The target is a NUDIX hydrolase from Thermotogae.

Target sequence: MEERVLVVDVDCLGELATRNGLLALPLDEIRERVRRFGRFVPRSDAEHDESMRQIIPYAVFKNGNEHLLMKRTKKQGEARLHDMYSIGVGGHINPEDGAYPWEAFENGFEREIREEVSVEIHSIEYLGILNDLQTAVSRVHMGIVYLAEVDFNGFNEVEKFTGEMVDLAMLYKYREKMETWSQIVLGYLLSR

Starting antibody Fv, numbered sequentially along each chain: VH: QVQLVQSGAEVKKPGASVKVSCKASGYNLDFFEINWVRQAPGQGLEWIGWIDLSQPEPKYNEKFKGRVTMTRDTSISTAYMELSRLRSDDTAVYYCATDPNQLSPYLKYWGQGTLVTVSS VL: DIQMTQSPSSLSASVGDRVTITCKASQNIENYVAWFQQKPGKAPKALIYSGSKRPSGVPSRFSGSGSGTDFTLTISSLQPEDFATYYCQQYFSYPFTFGQGTKLEIK

Computed backbone of the complex, before any changes:
Amino acid sequence: MEERVLVVDVDCLGELATRNGLLALPLDEIRERVRRFGRFVPRSDAEHDESMRQIIPYAVFKNGNEHLLMKRTKKQGEARLHDMYSIGVGGHINPEDGAYPWEAFENGFEREIREEVSVEIHSIEYLGILNDLQTAVSRVHMGIVYLAEVDFNGFNEVEKFTGEMVDLAMLYKYREKMETWSQIVLGYLLSR
Amino acid sequence: QVQLVQSGAEVKKPGASVKVSCKASGYNLDFFEINWVRQAPGQGLEWIGWIDLSQPEPKYNEKFKGRVTMTRDTSISTAYMELSRLRSDDTAVYYCATDPNQLSPYLKYWGQGTLVTVSS
Amino acid sequence: DIQMTQSPSSLSASVGDRVTITCKASQNIENYVAWFQQKPGKAPKALIYSGSKRPSGVPSRFSGSGSGTDFTLTISSLQPEDFATYYCQQYFSYPFTFGQGTKLEIK
């Protein structure tokens, strides 16, 4: 059975979907739209339909002035995947994550973190809504970005990732090698 | 380990105002919501309102609108609730509460409470 | 405003008993329910949030269930320290509202 993913129609997102970058808009703006208009569709439909946005949690991790820098390793079956850097963890929200759209988002966020990294979370700060409107592939997603203060204990899928906690200067050195969402979030972190 | 420490007990006359403080330690209040809840002697819990930097204005329970003001001084990690035109039925323990988790916030950490007594 | 109707208002039980307290919301509040324990002279303590999730440090004998409008707090084996007043709270929409409380007395 094909994976089903949480989406919200662009018409229901309105102004939230129109500007590129990380938008520090109140959490209630996106949360209420997901509560009211969130629904689950086959992923293949969502990947090809710019009239809706796949709602993706994106967690960035810090400990004091250091942030987790991750490097993905090429997996069997990922023919075009290069070793790429990232500062965030995210993924799709599925119907199994909860009975209601925002409940599913919350549970799915926690599941994505638990699946990828071993952390002890001390706090979670909402940063904003992330849009990358540059390509057709990127325009079918919208991120909801959080910054978590953690103790980092490693990766739960060590075959997929390596990484370490580094300062902002080190993150900047790797900026051009990061996935686009990480580049956008790093820009925000550097300016705050 | 968030700790919320509130200002001490107050005795006020009807018509006066009271300003209760809530100082946070262990976390920065810049992005955490602060809720205020009161409990009259022998009674249940009643939500007064909350303040959060992500919102344009505090949210108040309509029952208190016009008499309550919630503010924050982030330089000293302190939130305030001021209740004006006090009446005898405002006698209660006033609590602040917060959660450092903005993904699924609830009333996780509570201050010790501030008894406000309004008597003529 | 969303009304939270809590039942029973009070009950007496013995150590070791299974205790059930219910809350009914006046409208669908999804899973936005928290449960609190309060002992005399103390601030409330959260036992359950998001309907069924248990904060760290809360004993596993406390469990929450329900979704939509009907919610239940269960204490699977009552301990002497569990005598207190219990409140449900909705945090689905403002103003947040509490149930009227359930006073649990140990026989």

All structures and effects are computed rather than measured, each effect coming from a comparison of predicted interfaces.

The first mutant changes heavy Ser54 to Leu, light Glu30 to Trp and light Phe92 to Asp. The serine has no stable contact, the glutamate rests against target Tyr100, and the phenylalanine grazes target Arg35. Against the target, it is predicted to perform far worse than the starting design. No reliable binding pose emerges, so no single change can be blamed.

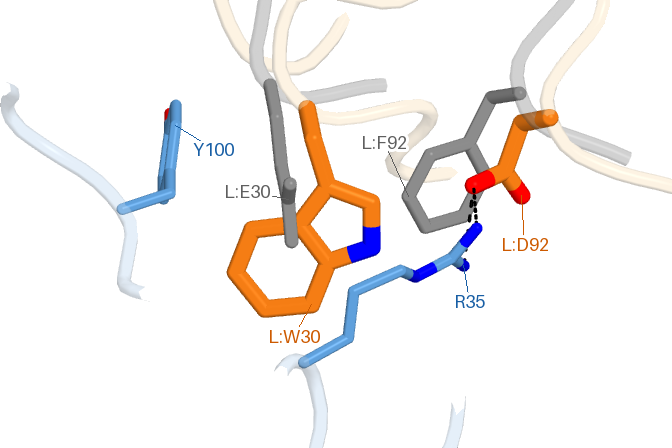
Light Phe92 to Asp and light Glu30 to Trp with target Arg35 and Tyr100, old side chains in gray, new ones in orange and target residues in blue. Dashes in these pictures mark polar contacts in a single prediction; the discussion ignores those that don't recur across predictions.

Light Phe92, at the edge of target Arg35, next changes alone to Tyr. Here the change keeps predicted binding about steady. Tyr92 lies against Arg35 and hydrogen-bonds to it through the backbone, but either ring seems to serve, and Phe stays.

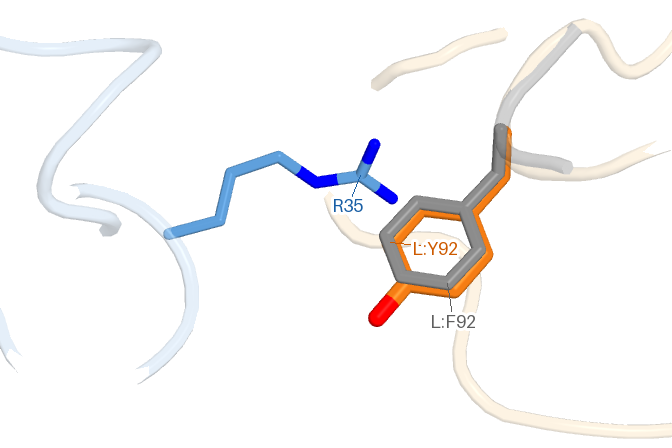
Light Phe92 to Tyr, with target Arg35.

Light Asn31, which leans on target Glu103, changes to Val. With valine introduced, modelled binding improves, making this the best design so far. Val31 keeps the contact, while light Tyr32 gives up packing on target Arg35 and hydrogen-bonds to target Glu106. Heavy Phe32 also settles against target Ile124 and Glu125. A compact nonpolar side chain may seat the loop better.

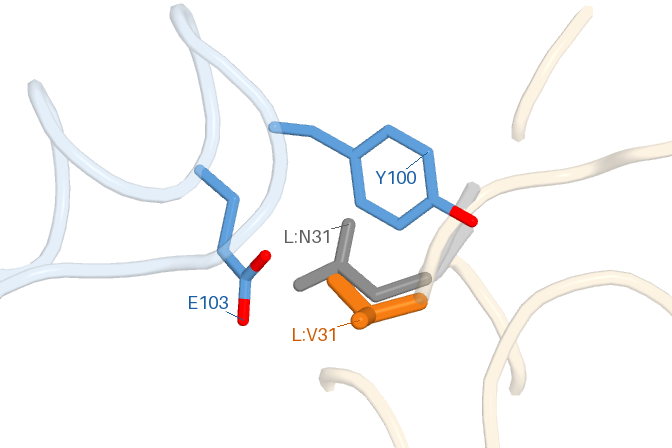
Light Asn31 to Val, with target Tyr100 and Glu103.

Heavy Pro100 touches target Ser123 and forms a backbone-to-backbone hydrogen bond with target Ile124. Swapping in Ile is expected to leave a stronger binder, and the change is carried forward. Both contacts persist, and heavy Tyr27 now reaches Ser123. Isoleucine favors an extended backbone, which may suit pairing with this target strand.

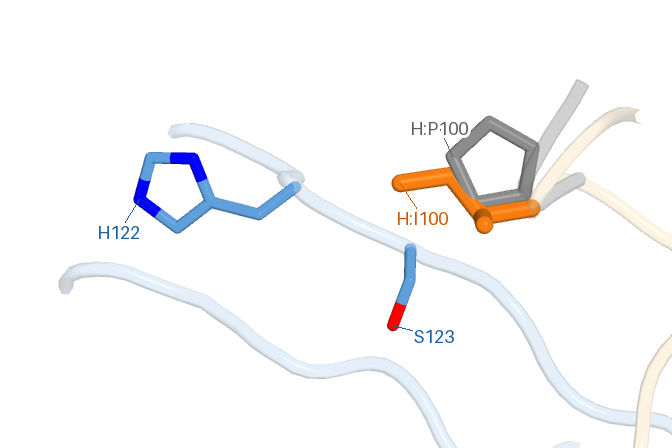
Heavy Pro100 to Ile, with target His122 and Ser123.

The next mutant changes heavy Phe31 to Asp, heavy Glu33 to Tyr and light Tyr32 to Glu. Phe31 lies against target Glu125 and Arg192, Glu33 has no lasting contact, and Tyr32 hydrogen-bonds to target Glu106 and the Glu103 backbone. Predicted binding is worse than that of the best design so far. Asp31 and Glu32 form salt bridges with Arg192 and Arg35, but sit near the like charges of Glu125 and Glu106, respectively. Tyr33 finds no partner. Repulsion and the loss of aromatic packing probably outweigh the new bridges.

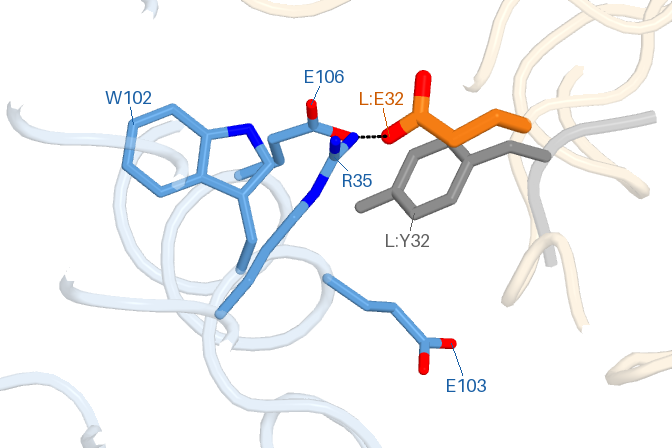
Light Tyr32 to Glu, with target Arg35, Trp102, Glu103 and Glu106.

Heavy Asp30, which has no stable contact with the target, changes to Thr. This mutant performs worse in the prediction, so Asp stays. Thr30 makes no contact either, and heavy Tyr27 loses its packing on target Ser123. The effect may pass through loop shape, but the contacts do not settle it.

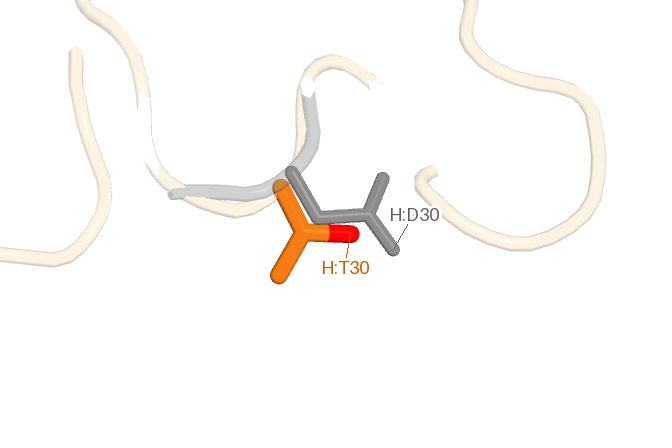
Heavy Asp30 to Thr, with no target residue close enough to draw.

Light Val31, resting on target Tyr100 and Glu103, changes to His. Here histidine sharply lowers predicted binding and is dropped. It hydrogen-bonds to target Glu106 but leaves Tyr100, and light Tyr32 loses its hydrogen bonds to Glu103 and Glu106. Heavy Phe31 also parts from target Arg192. The larger polar ring appears to compete with its neighbor Tyr32.

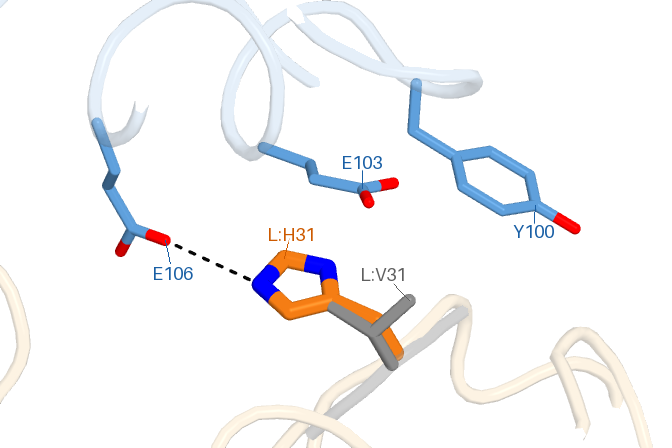
Light Val31 to His, with target Tyr100, Glu103 and Glu106.

Three heavy-chain changes come together: Ser54 to Arg, Ser104 to Tyr and Pro105 to Phe. Ser54 brushes target Pro26, Ser104 brushes target Glu106 and Glu110, and Pro105 has no steady contact. With these introduced, computed binding improves, and all three join the best design so far. Arg54 forms a salt bridge with target Glu125 and hydrogen-bonds to the target Tyr126 backbone. Tyr104 covers Glu106 and Glu110 and hydrogen-bonds along their helix, while heavy Phe105 stays clear. Light Lys53 loses its salt bridge to Glu110. Longer side chains plausibly fill gaps the serines left, though the credit cannot be divided.

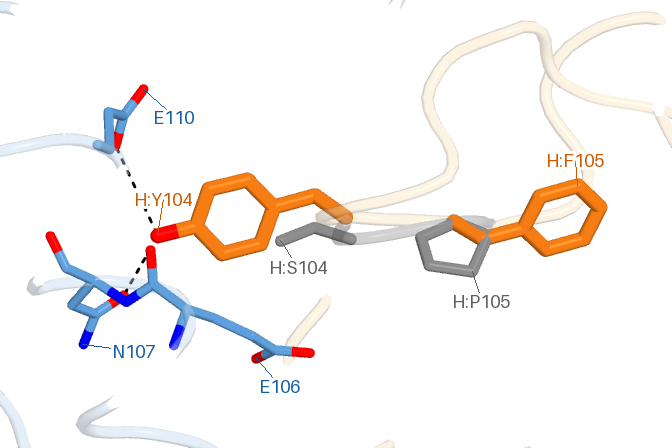
Heavy Ser104 to Tyr and heavy Pro105 to Phe, with target Glu106, Asn107 and Glu110.

Another mutant changes heavy Phe31 to Leu, heavy Phe32 to Leu and light Val31 to Lys. Phe31 touches target Glu125 and Arg192, Phe32 touches target Ile124 and Glu125, and Val31 touches target Tyr100 and Glu103. These swaps are expected to leave a weaker binder and are not kept. Lys31 gains a salt bridge with Glu103 but leaves Tyr100. Leu31 retains only Glu125, Leu32 loses its hold, and heavy Arg54 loses its bonds to the strand. The leucines may be too short to replace the rings.

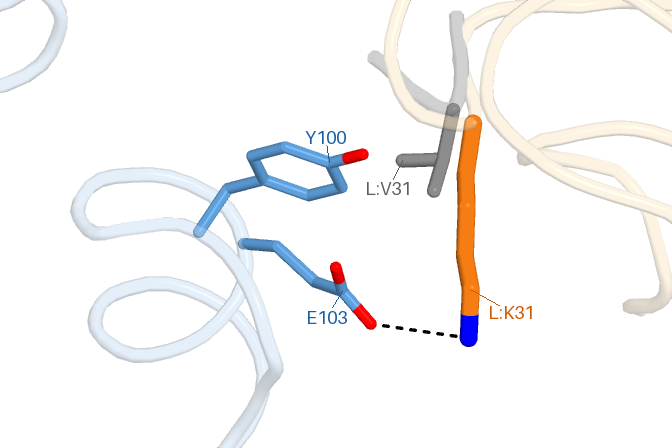
Light Val31 to Lys, with target Tyr100 and Glu103.

Heavy Phe31, against target Glu125 and Arg192, then changes alone to His. Modelled binding is on par with that of the best design so far, which stands. His31 still lies on Glu125 and hydrogen-bonds to both residues, so polar bonding apparently compensates for reduced packing.

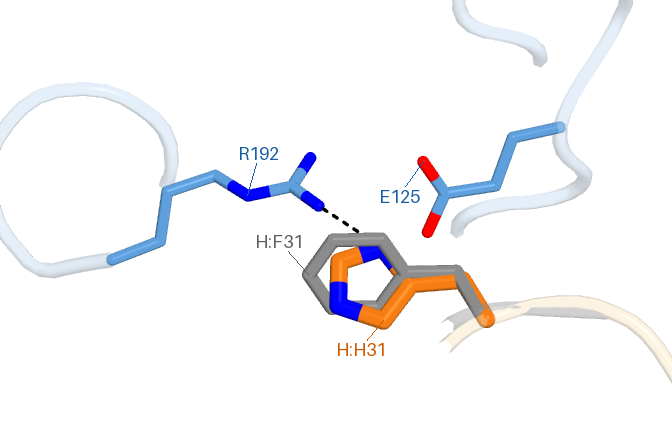
Heavy Phe31 to His, with target Glu125 and Arg192.

Heavy Leu103, nestled among target Glu106, Phe109, Ile124 and Tyr146, changes to Tyr. The mutant is predicted to perform far worse, and Leu stays. Tyr103 touches the same residues, but heavy Tyr104 loses its packing on target Glu110 and its hydrogen bonds to the helix backbone. Light Lys53 regains its salt bridge to Glu110. The largely hydrophobic pocket is probably too tight for tyrosine and its hydroxyl.

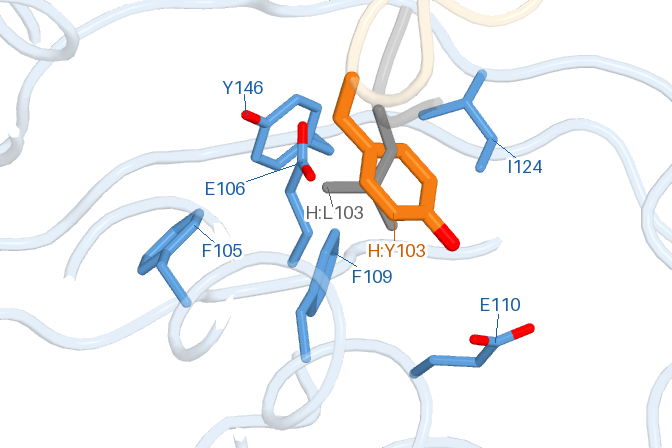
Heavy Leu103 to Tyr, with target Phe105, Glu106, Phe109, Glu110, Ile124 and Tyr146.

Heavy Tyr104, which covers target Glu106 and Glu110 and hydrogen-bonds to both and to target Asn107, changes to Phe. Here the change keeps computed binding about level, and Tyr is retained. Phe104 preserves the packing without any of those hydrogen bonds, suggesting that the ring matters more than the hydroxyl.

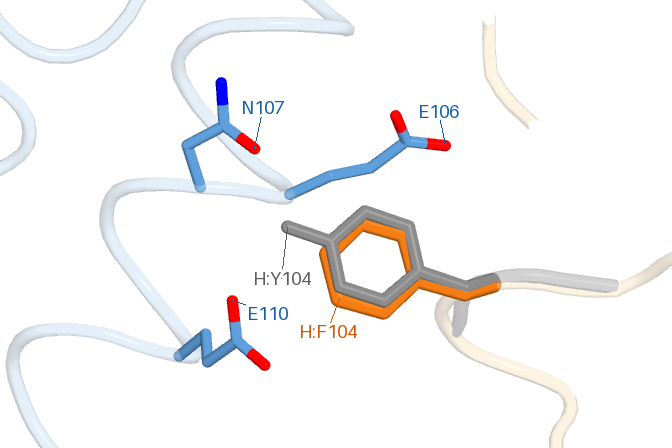
Heavy Tyr104 to Phe, with target Glu106, Asn107 and Glu110.

Heavy Ile100, touching target Ser123 and backbone-paired with target Ile124, changes to His. When histidine is introduced, predicted binding declines, so Ile remains. His100 keeps both contacts, but heavy Tyr27 shifts from Ser123 to target His122, and heavy Phe32 leaves Ile124. As proline, isoleucine and histidine all make the backbone bond, the difference likely lies in how the side chain fits among its neighbors.

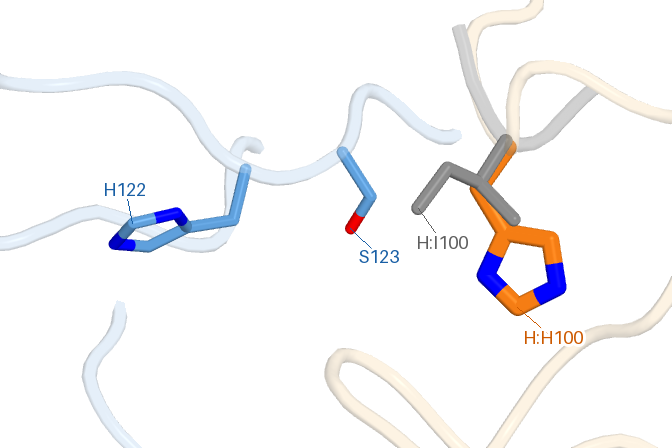
Heavy Ile100 to His, with target His122 and Ser123.

Heavy Trp50 only skims target Asp28. Swapping in Tyr is expected to leave a roughly equal binder, and Trp is kept. Tyr50 makes no stable contact, and light Tyr94 loses its hydrogen bond and packing with Asp28, so this edge seems to contribute little.

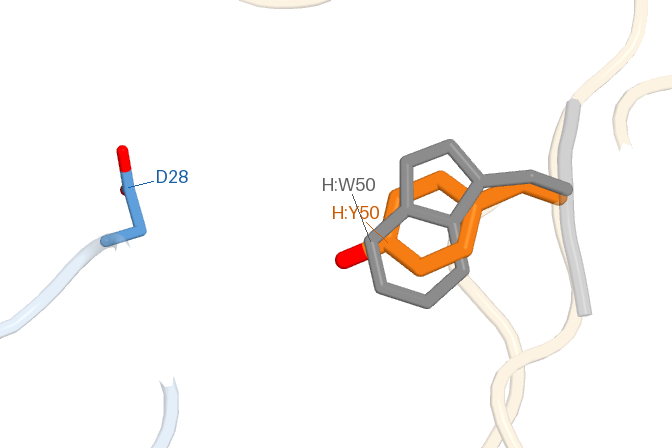
Heavy Trp50 to Tyr, with target Asp28.

Light Glu30, lying against target Tyr100, changes to His. Predicted binding is far worse than that of the best design so far, and the change is discarded. The mutant has no dependable pose, leaving no contacts to explain the drop. The first mutant also put a ring here and lost its pose, hinting that glutamate's charge or shape matters.

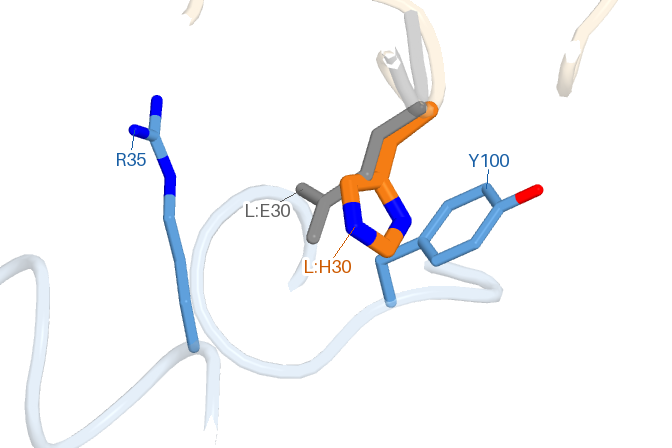
Light Glu30 to His, laid onto the earlier design's pose, with target Arg35 and Tyr100.

Heavy Tyr27, which touches and hydrogen-bonds to target Ser123, changes to Phe. In the model, this mutant performs on par with the best design so far, so Tyr stays. Phe27 has no lasting contact, and light Tyr32 slips off target Arg35. The Ser123 contact looks dispensable and probably does not explain the earlier outcomes it accompanied.

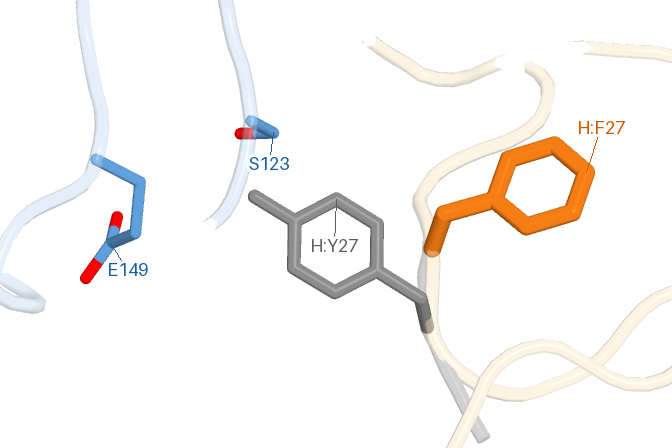
Heavy Tyr27 to Phe, with target Ser123 and Glu149.

The best design overall is the eighth mutant, carrying light Asn31 to Val and heavy Ser54 to Arg, Pro100 to Ile, Ser104 to Tyr and Pro105 to Phe. It is predicted to bind far better than the starting design, with a confidently modelled interface.

Final sequence: VH: QVQLVQSGAEVKKPGASVKVSCKASGYNLDFFEINWVRQAPGQGLEWIGWIDLRQPEPKYNEKFKGRVTMTRDTSISTAYMELSRLRSDDTAVYYCATDINQLYFYLKYWGQGTLVTVSS VL: DIQMTQSPSSLSASVGDRVTITCKASQNIEVYVAWFQQKPGKAPKALIYSGSKRPSGVPSRFSGSGSGTDFTLTISSLQPEDFATYYCQQYFSYPFTFGQGTKLEIK

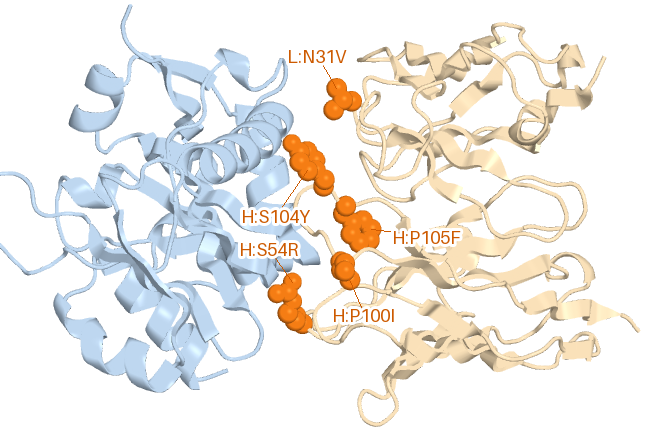
The whole final complex, with the target in pale blue, the binder in pale orange and side chains that differ from the start as orange spheres.

The predictions favor a binder that grips both the target strand from Ser123 to Tyr126 and the helix from Glu103 to Glu110. Heavy positions 100 and 102 pair with the strand backbone, with branched, nonpolar Ile preferred at 100. Heavy Leu103 fills the pocket at target Phe109, Ile124 and Tyr146, and either Tyr or Phe at heavy 104 covers the helix. Target Glu125 is met by Phe or His at heavy 31, Phe at heavy 32 and Arg at heavy 54, although the last two are never tested alone. On the light chain, the predictions favor Glu30 and a small nonpolar residue at 31 against target Tyr100, with Tyr32 reaching target Glu106.

They disfavor Tyr at heavy 103, His at heavy 100 or light 30 and 31, Thr at heavy 30 and, less certainly, new acidic side chains beside the target's glutamates. Added hydrogen bonds or salt bridges do not reliably improve predicted binding, especially when they cost packing nearby.